A binder to this DUF4158 domain-containing protein from Enterobacterales has to cover exposed hydrophobic side chains while satisfying the charges around them. The site is largely helical, with aromatic rings sitting among carboxylates and arginines. The binder is a nanobody, numbered sequentially along its chain. All structures and binding effects here are computed, and none is measured.

Target sequence: MPVNFLSEDQKASYGNYHGELTKETLARYFHLDDFDRMNISEKRGDHNRLGYAVLLCTVRYLGRFPDLATSIPIVVIDFLAEQLHIENGSELVNLYNSGKQRRQHIVEITKIYGYTEFTDSRVVCSSIGI

Starting nanobody: QVQLVESGGGLVQAGGTLKLSCAASGSISSLNGMAWYRQAPGKQRELVASIQGADTTGYADSVKGRFTISKDNAENTLYLRMNSLKPEDTAVYYCKARRLRPYSSWFYWGQGTQVTVSS

Structure prediction before any mutation:
């Protein structure tokens, strides 16, 4: 049975990375499609490309962008880095988080994808379709 | 339930111009991005141009400055204007649409339209 909205307990659980991420979950939420890859390819440097991918897929999976306190599981970093042919993923995510591009990339993702971030962990995907 | 129908392909001499159309119908209000792909014989299908969200466009390096992607929201139609065509642009051109969802994306493809550029 499809669920339109998560319960308050489920919202809290999905608002942060918890437990083990299955291969199915990684493939469903952390696969980069060709539209995503076009956006990522425009970034300068592998730390910006990987960091952008982490922001994008985290908001898809958790319903909010990660902040600096959010621990990104190594399996997520490795899964995205492999798709982008990037080595040393953990070092590059750390470099990205110490840089100044994060806010600009969050604004860009919101503009392109229509994601709206809510403080109560609800995600609304706004379509700006044809 | 989204249907994409391409048209506008044909035979053209090098240096020529073509305009491809992709008419979209069905449950199209939730589409977030559309793109043109092409596949030359014996090669993998490649992204040529995309338009995402309201008006964010992207192009493959091989077509930048020659091709222009656009859309007509009133007609639910995606366009690709191809100028300065070269024989290496010969391919079947496909329209692709993306439906964004919070936890999954769904994709739709058209049937393709042949573009042949003679030298």

At the start, binder A35, S50, Q52, K96, R98 and F107 surround target F35, and binder R98 pairs with target D33 and D36. Each step is compared with the best design so far, the reference.

## Step 1: P102G and S104D

These CDR3 replacements are predicted to stabilize the complex, and the variant becomes the reference. P102 only grazed target R60, and glycine makes no steady contact. Where S104 had no regular partner, aspartate forms a salt bridge with target R28, while binder Y103 settles against target R60. Charge pairing and a freer backbone could both contribute.

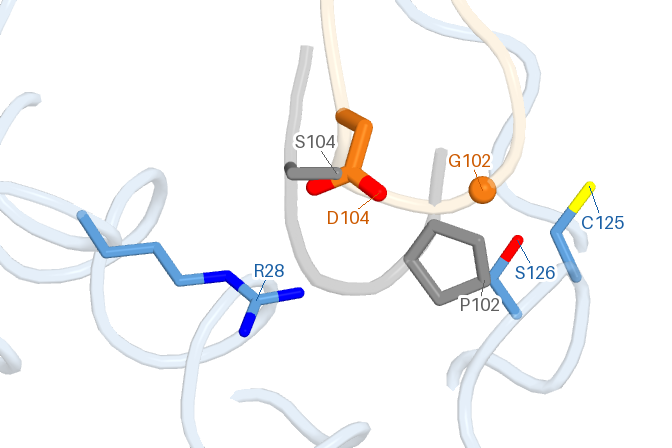
P102G and S104D near target R28, C125 and S126, with old side chains gray, new ones orange and target residues blue. Here and below, any dashes link polar atoms that lie close in one sampled model; some don't hold up in repeat predictions, and the text doesn't count them.

## Step 2: T56S and Y103F

T56S in CDR2 with Y103F in CDR3 is predicted to destabilize the complex greatly, leaving no reliable pose. In the reference, which stands, T56 rests on target I112 and Y103 on target V59, R60 and Y115. Serine removes a methyl group and phenylalanine a hydroxyl; this step cannot separate the losses.

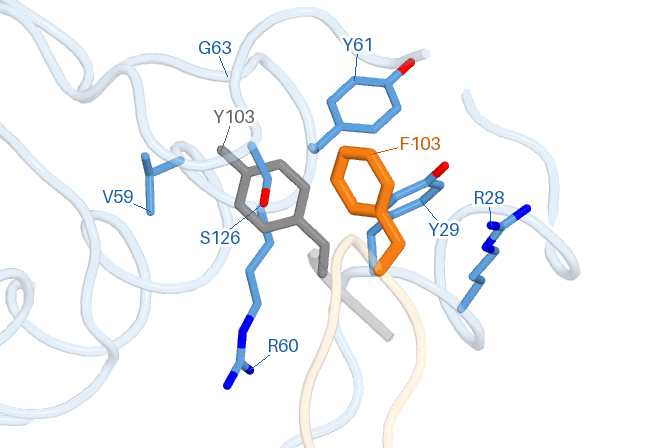
Y103F laid onto the earlier pose, near target V59 and R60.

## Step 3: Q52I and Y103F

Paired with Q52I in CDR2, Y103F gives a variant predicted to stabilize the complex, and both carry forward. Q52 hydrogen-bonded to target N39 and the F35 backbone; isoleucine instead packs against target F35, N39 and I112, plausibly suiting this hydrophobic patch. F103 keeps the tyrosine's partners. Binder L47 gains contact with target D34, while binder D55 loses its salt bridge to target K111. In hindsight, T56S is the likelier liability in step 2.

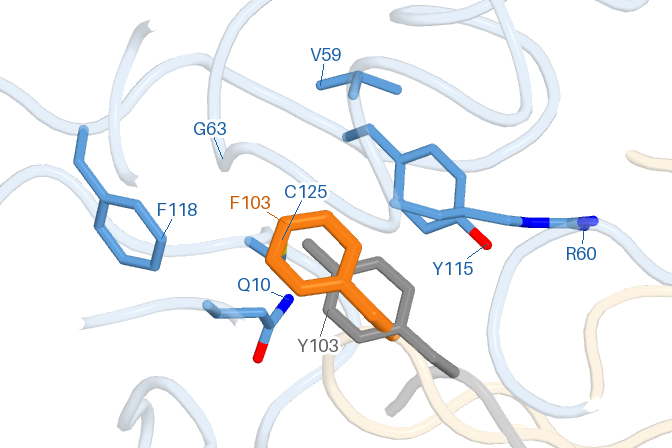
Y103F beside target V59, R60 and Y115.

## Step 4: G58V and L100I

Strong destabilization is predicted for G58V in CDR2 with L100I in CDR3, and the reference holds. G58 lay just within reach of target M38 and E42, and L100 leaned on target Y113. Branching near the backbone may crowd either spot, but the pose is too uncertain to tell.

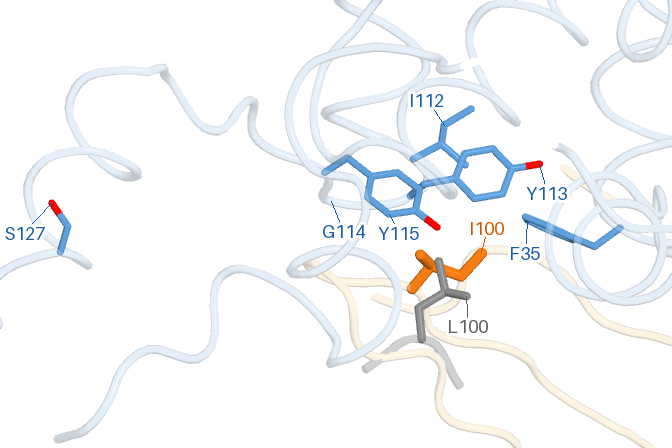
L100I near target I112, Y113 and Y115.

## Step 5: A97V and F107L

These CDR3 replacements are predicted to destabilize the complex severely and are dropped. A97 scarcely reached target F35, whereas F107 covered target D33 and F35. Leucine may be a poor substitute for that flat ring, though no dependable pose emerges and valine could also be responsible.

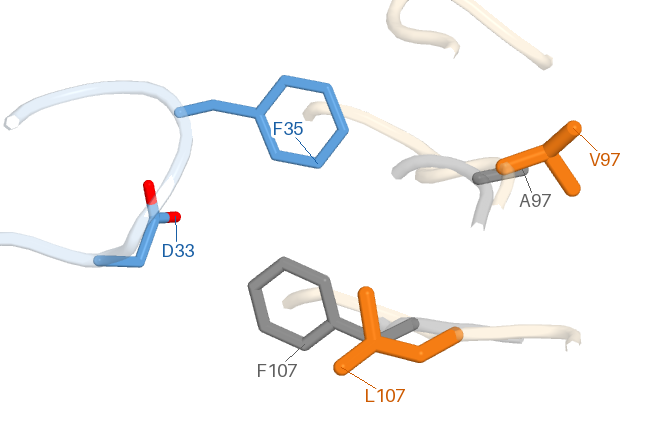
F107L and A97V with target D33 and F35.

## Step 6: F103Y and D104T

Predicted stability hardly moves with this CDR3 pair, so the reference stays. The ring at 103 keeps target R60 but trades V59 and Y115 for Y29. Threonine gives up the salt bridge to target R28, suggesting that the bridge is dispensable or its loss is offset.

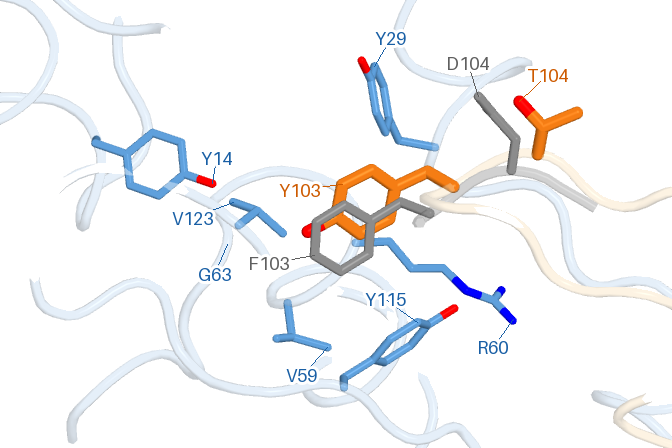
F103Y and D104T near target Y29, V59 and R60.

## Step 7: K96M and F103N

Together, these CDR3 replacements are predicted to destabilize the complex sharply and are not kept. K96 lay against target F35, and F103 against target V59, R60 and Y115. Methionine removes a charge near an acidic patch and asparagine offers less packing surface; either might explain why the binder cannot be confidently placed.

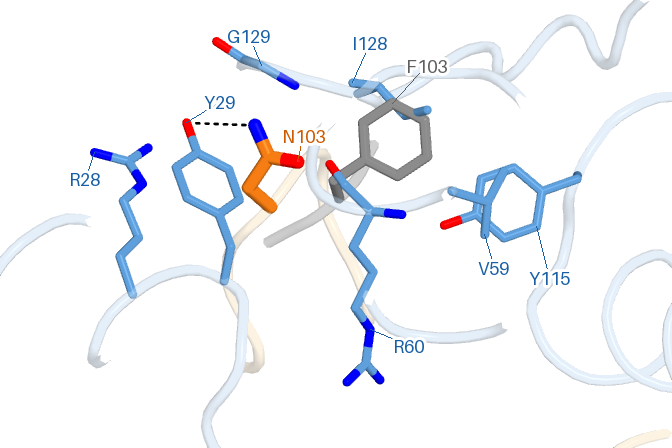
F103N near target V59, R60 and Y115.

## Step 8: G53F and F107K

The complex is predicted to be heavily destabilized by G53F in CDR2 with F107K in CDR3, and both are discarded. The pose is unreliable. A bulky ring may not fit where glycine brushed target I112, and lysine, although complementary to target D33, offers target F35 no aromatic face.

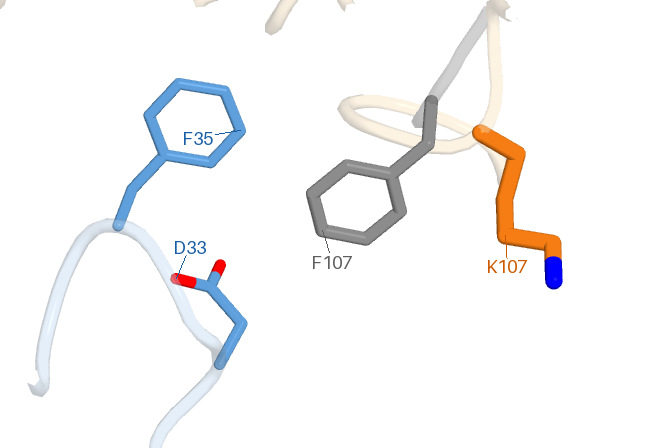
F107K laid onto the earlier pose, beside target D33 and F35.

## Step 9: R98G and R101H

This CDR3 pair is predicted to destabilize the complex markedly, leaving the reference in place. R101 merely skimmed target S127, but R98 bridged target D33 and D36 and packed against F35, despite the like charge of target R60 nearby. Losing that side chain is the likelier cause, although no trustworthy pose confirms it.

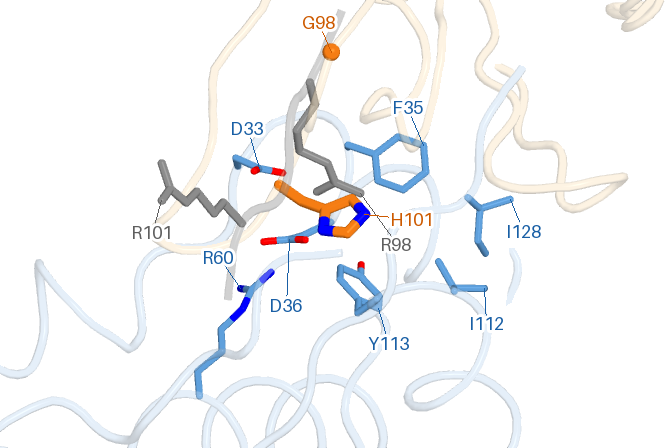
R98G and R101H near target D33, F35, D36 and R60.

## Step 10: N32F and M34V

In CDR1, these replacements are predicted to destabilize the complex substantially, and neither is retained. N32 hydrogen-bonded to the backbone of target I112, which a phenylalanine side chain cannot do. M34 had little contact with target F35 but may support the nanobody's fold. Without a credible pose, both explanations remain open.

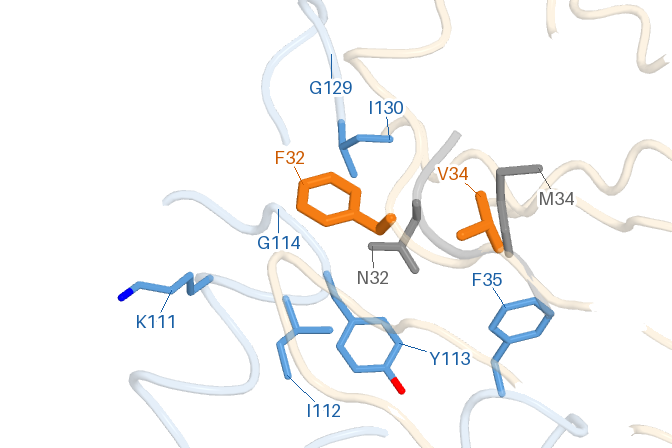
N32F and M34V near target F35 and I112.

## Step 11: G58I and L100W

A large destabilization is predicted for G58I in CDR2 with L100W in CDR3, so the reference remains. As in step 4, no convincing pose results. Added bulk may be unwelcome beside target M38 and E42, at leucine's seat on target Y113, or both.

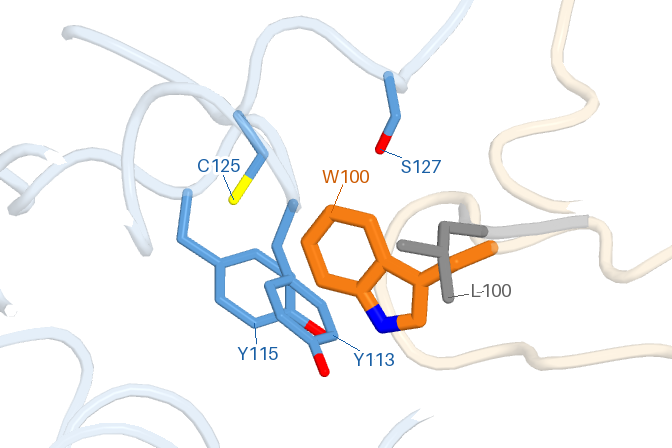
L100W laid onto the earlier pose, near target Y113 and Y115.

## Step 12: G53D and Y59N

These CDR2 replacements are predicted to destabilize the complex greatly and are set aside. Position 53 stays marginal to target I112, now also grazing K111, and position 59 stays marginal to target M38 and E42. Those contacts explain little, but binder I52 loses target F35 and N39, suggesting that the loop shifts.

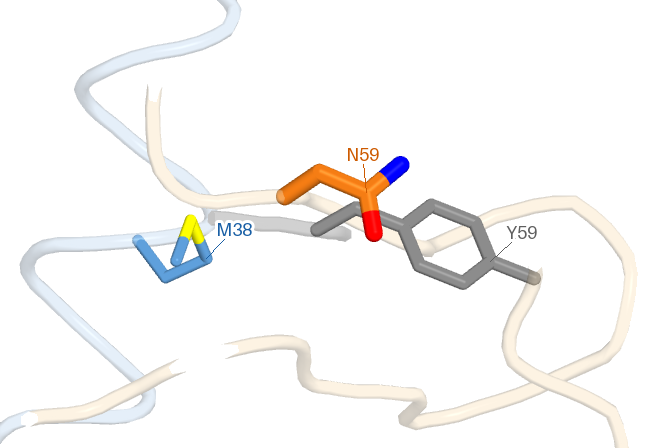
Y59N beside target M38.

## Step 13: G58E and F107L

G58E in CDR2 with F107L in CDR3 is predicted to destabilize the complex severely, and the reference is unchanged. The pose is again uncertain. Glutamate could repel target E42, though simple crowding would fit all the replacements at 58. Leucine again removes the ring from target D33 and F35.

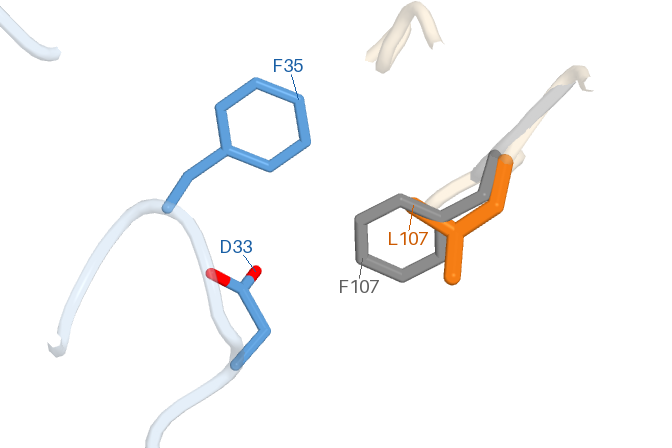
F107L laid onto the earlier pose, with target D33 and F35.

## Step 14: F103M and D104S

These CDR3 replacements are predicted to leave stability essentially unchanged and are not adopted. Methionine keeps target R60 and Y115 and exchanges V59 for I128, so a ring seems optional here. Serine loses the bridge to target R28, while binder I52 gains target Y113.

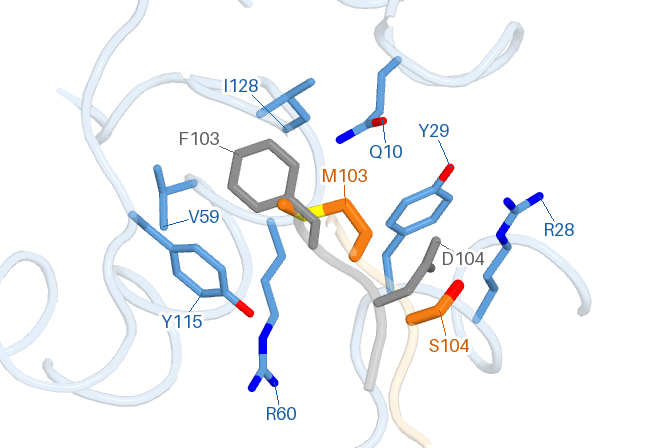
F103M and D104S near target R28, R60, Y115 and I128.

## Step 15: R98E and F103P

With this CDR3 pair, the prediction is a strongly destabilized complex, and the reference holds. Glutamate puts negative charge where arginine paired with target D33 and D36. Proline constrains the loop and removes the ring from target V59, R60 and Y115. Either could account for the lack of a reliable pose.

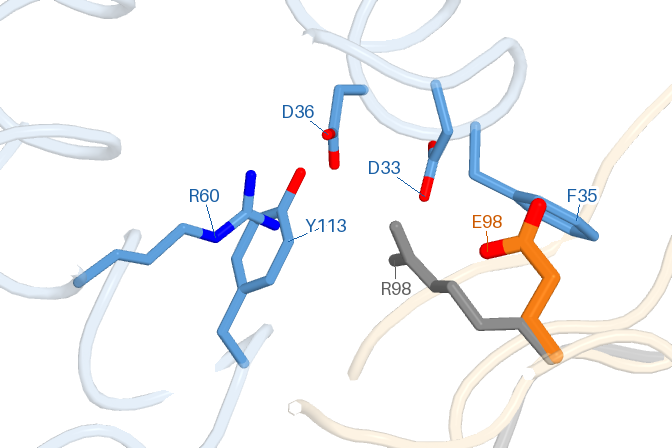
R98E laid onto the earlier pose, near target D33, D36 and R60.

## Step 16: F103H and F107Y

These CDR3 replacements are predicted to stabilize the complex, and both are kept. Histidine leaves target V59, R60 and Y115 to pack against R28 and Y29, hydrogen-bonding to R28. Tyrosine preserves the packing on target D33 and F35 and adds a hydrogen bond to D33. Binder I52 gains target Y113, and the binder G102 backbone bonds to target Y115. Polar rings plausibly suit these charged surroundings, though neither replacement is tested alone.

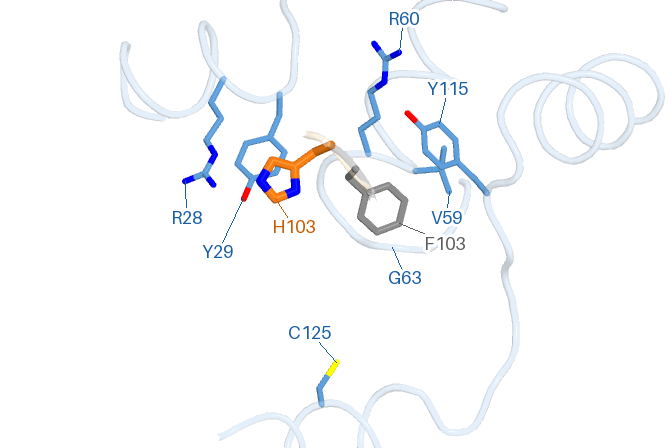
F103H among target R28, Y29, R60 and Y115.

## The design and the site

The best design is that of step 16, carrying Q52I, P102G, Y103H, S104D and F107Y. Its modelled interface is confident, and the complex is predicted to be far more stable than at the start.

Final nanobody: QVQLVESGGGLVQAGGTLKLSCAASGSISSLNGMAWYRQAPGKQRELVASIIGADTTGYADSVKGRFTISKDNAENTLYLRMNSLKPEDTAVYYCKARRLRGHDSWYYWGQGTQVTVSS

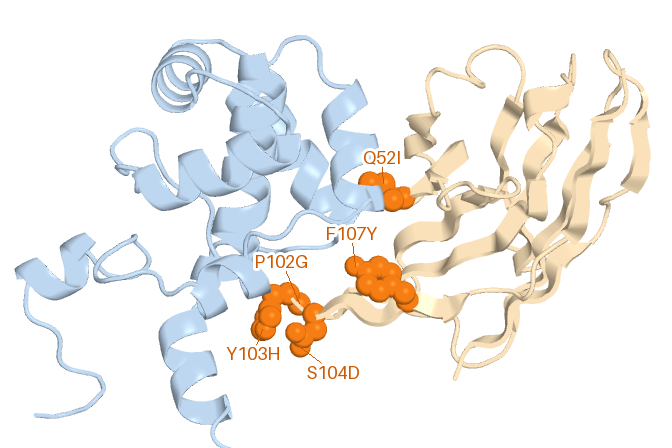
The final complex, with the target pale blue, the binder pale orange and side chains that differ from the start as orange spheres.

The predictions favor enclosing target F35, with isoleucine at binder 52, lysine at 96 and an aromatic ring at 107, whose hydroxyl in tyrosine can reach target D33. They favor arginine at 98 for target D33 and D36, N32 and T56 against target I112, and L100 against target Y113. Framework Y37, L47 and K64 extend the interface over target D34, M38 and E42.

Binder 103 accepts several rings or methionine, and the salt bridge from 104 appears optional. Since replacements came in pairs, the cautions are inferences: avoid adding side chains at binder G53 and G58, removing the ring at 107, or removing or reversing the charge at 98.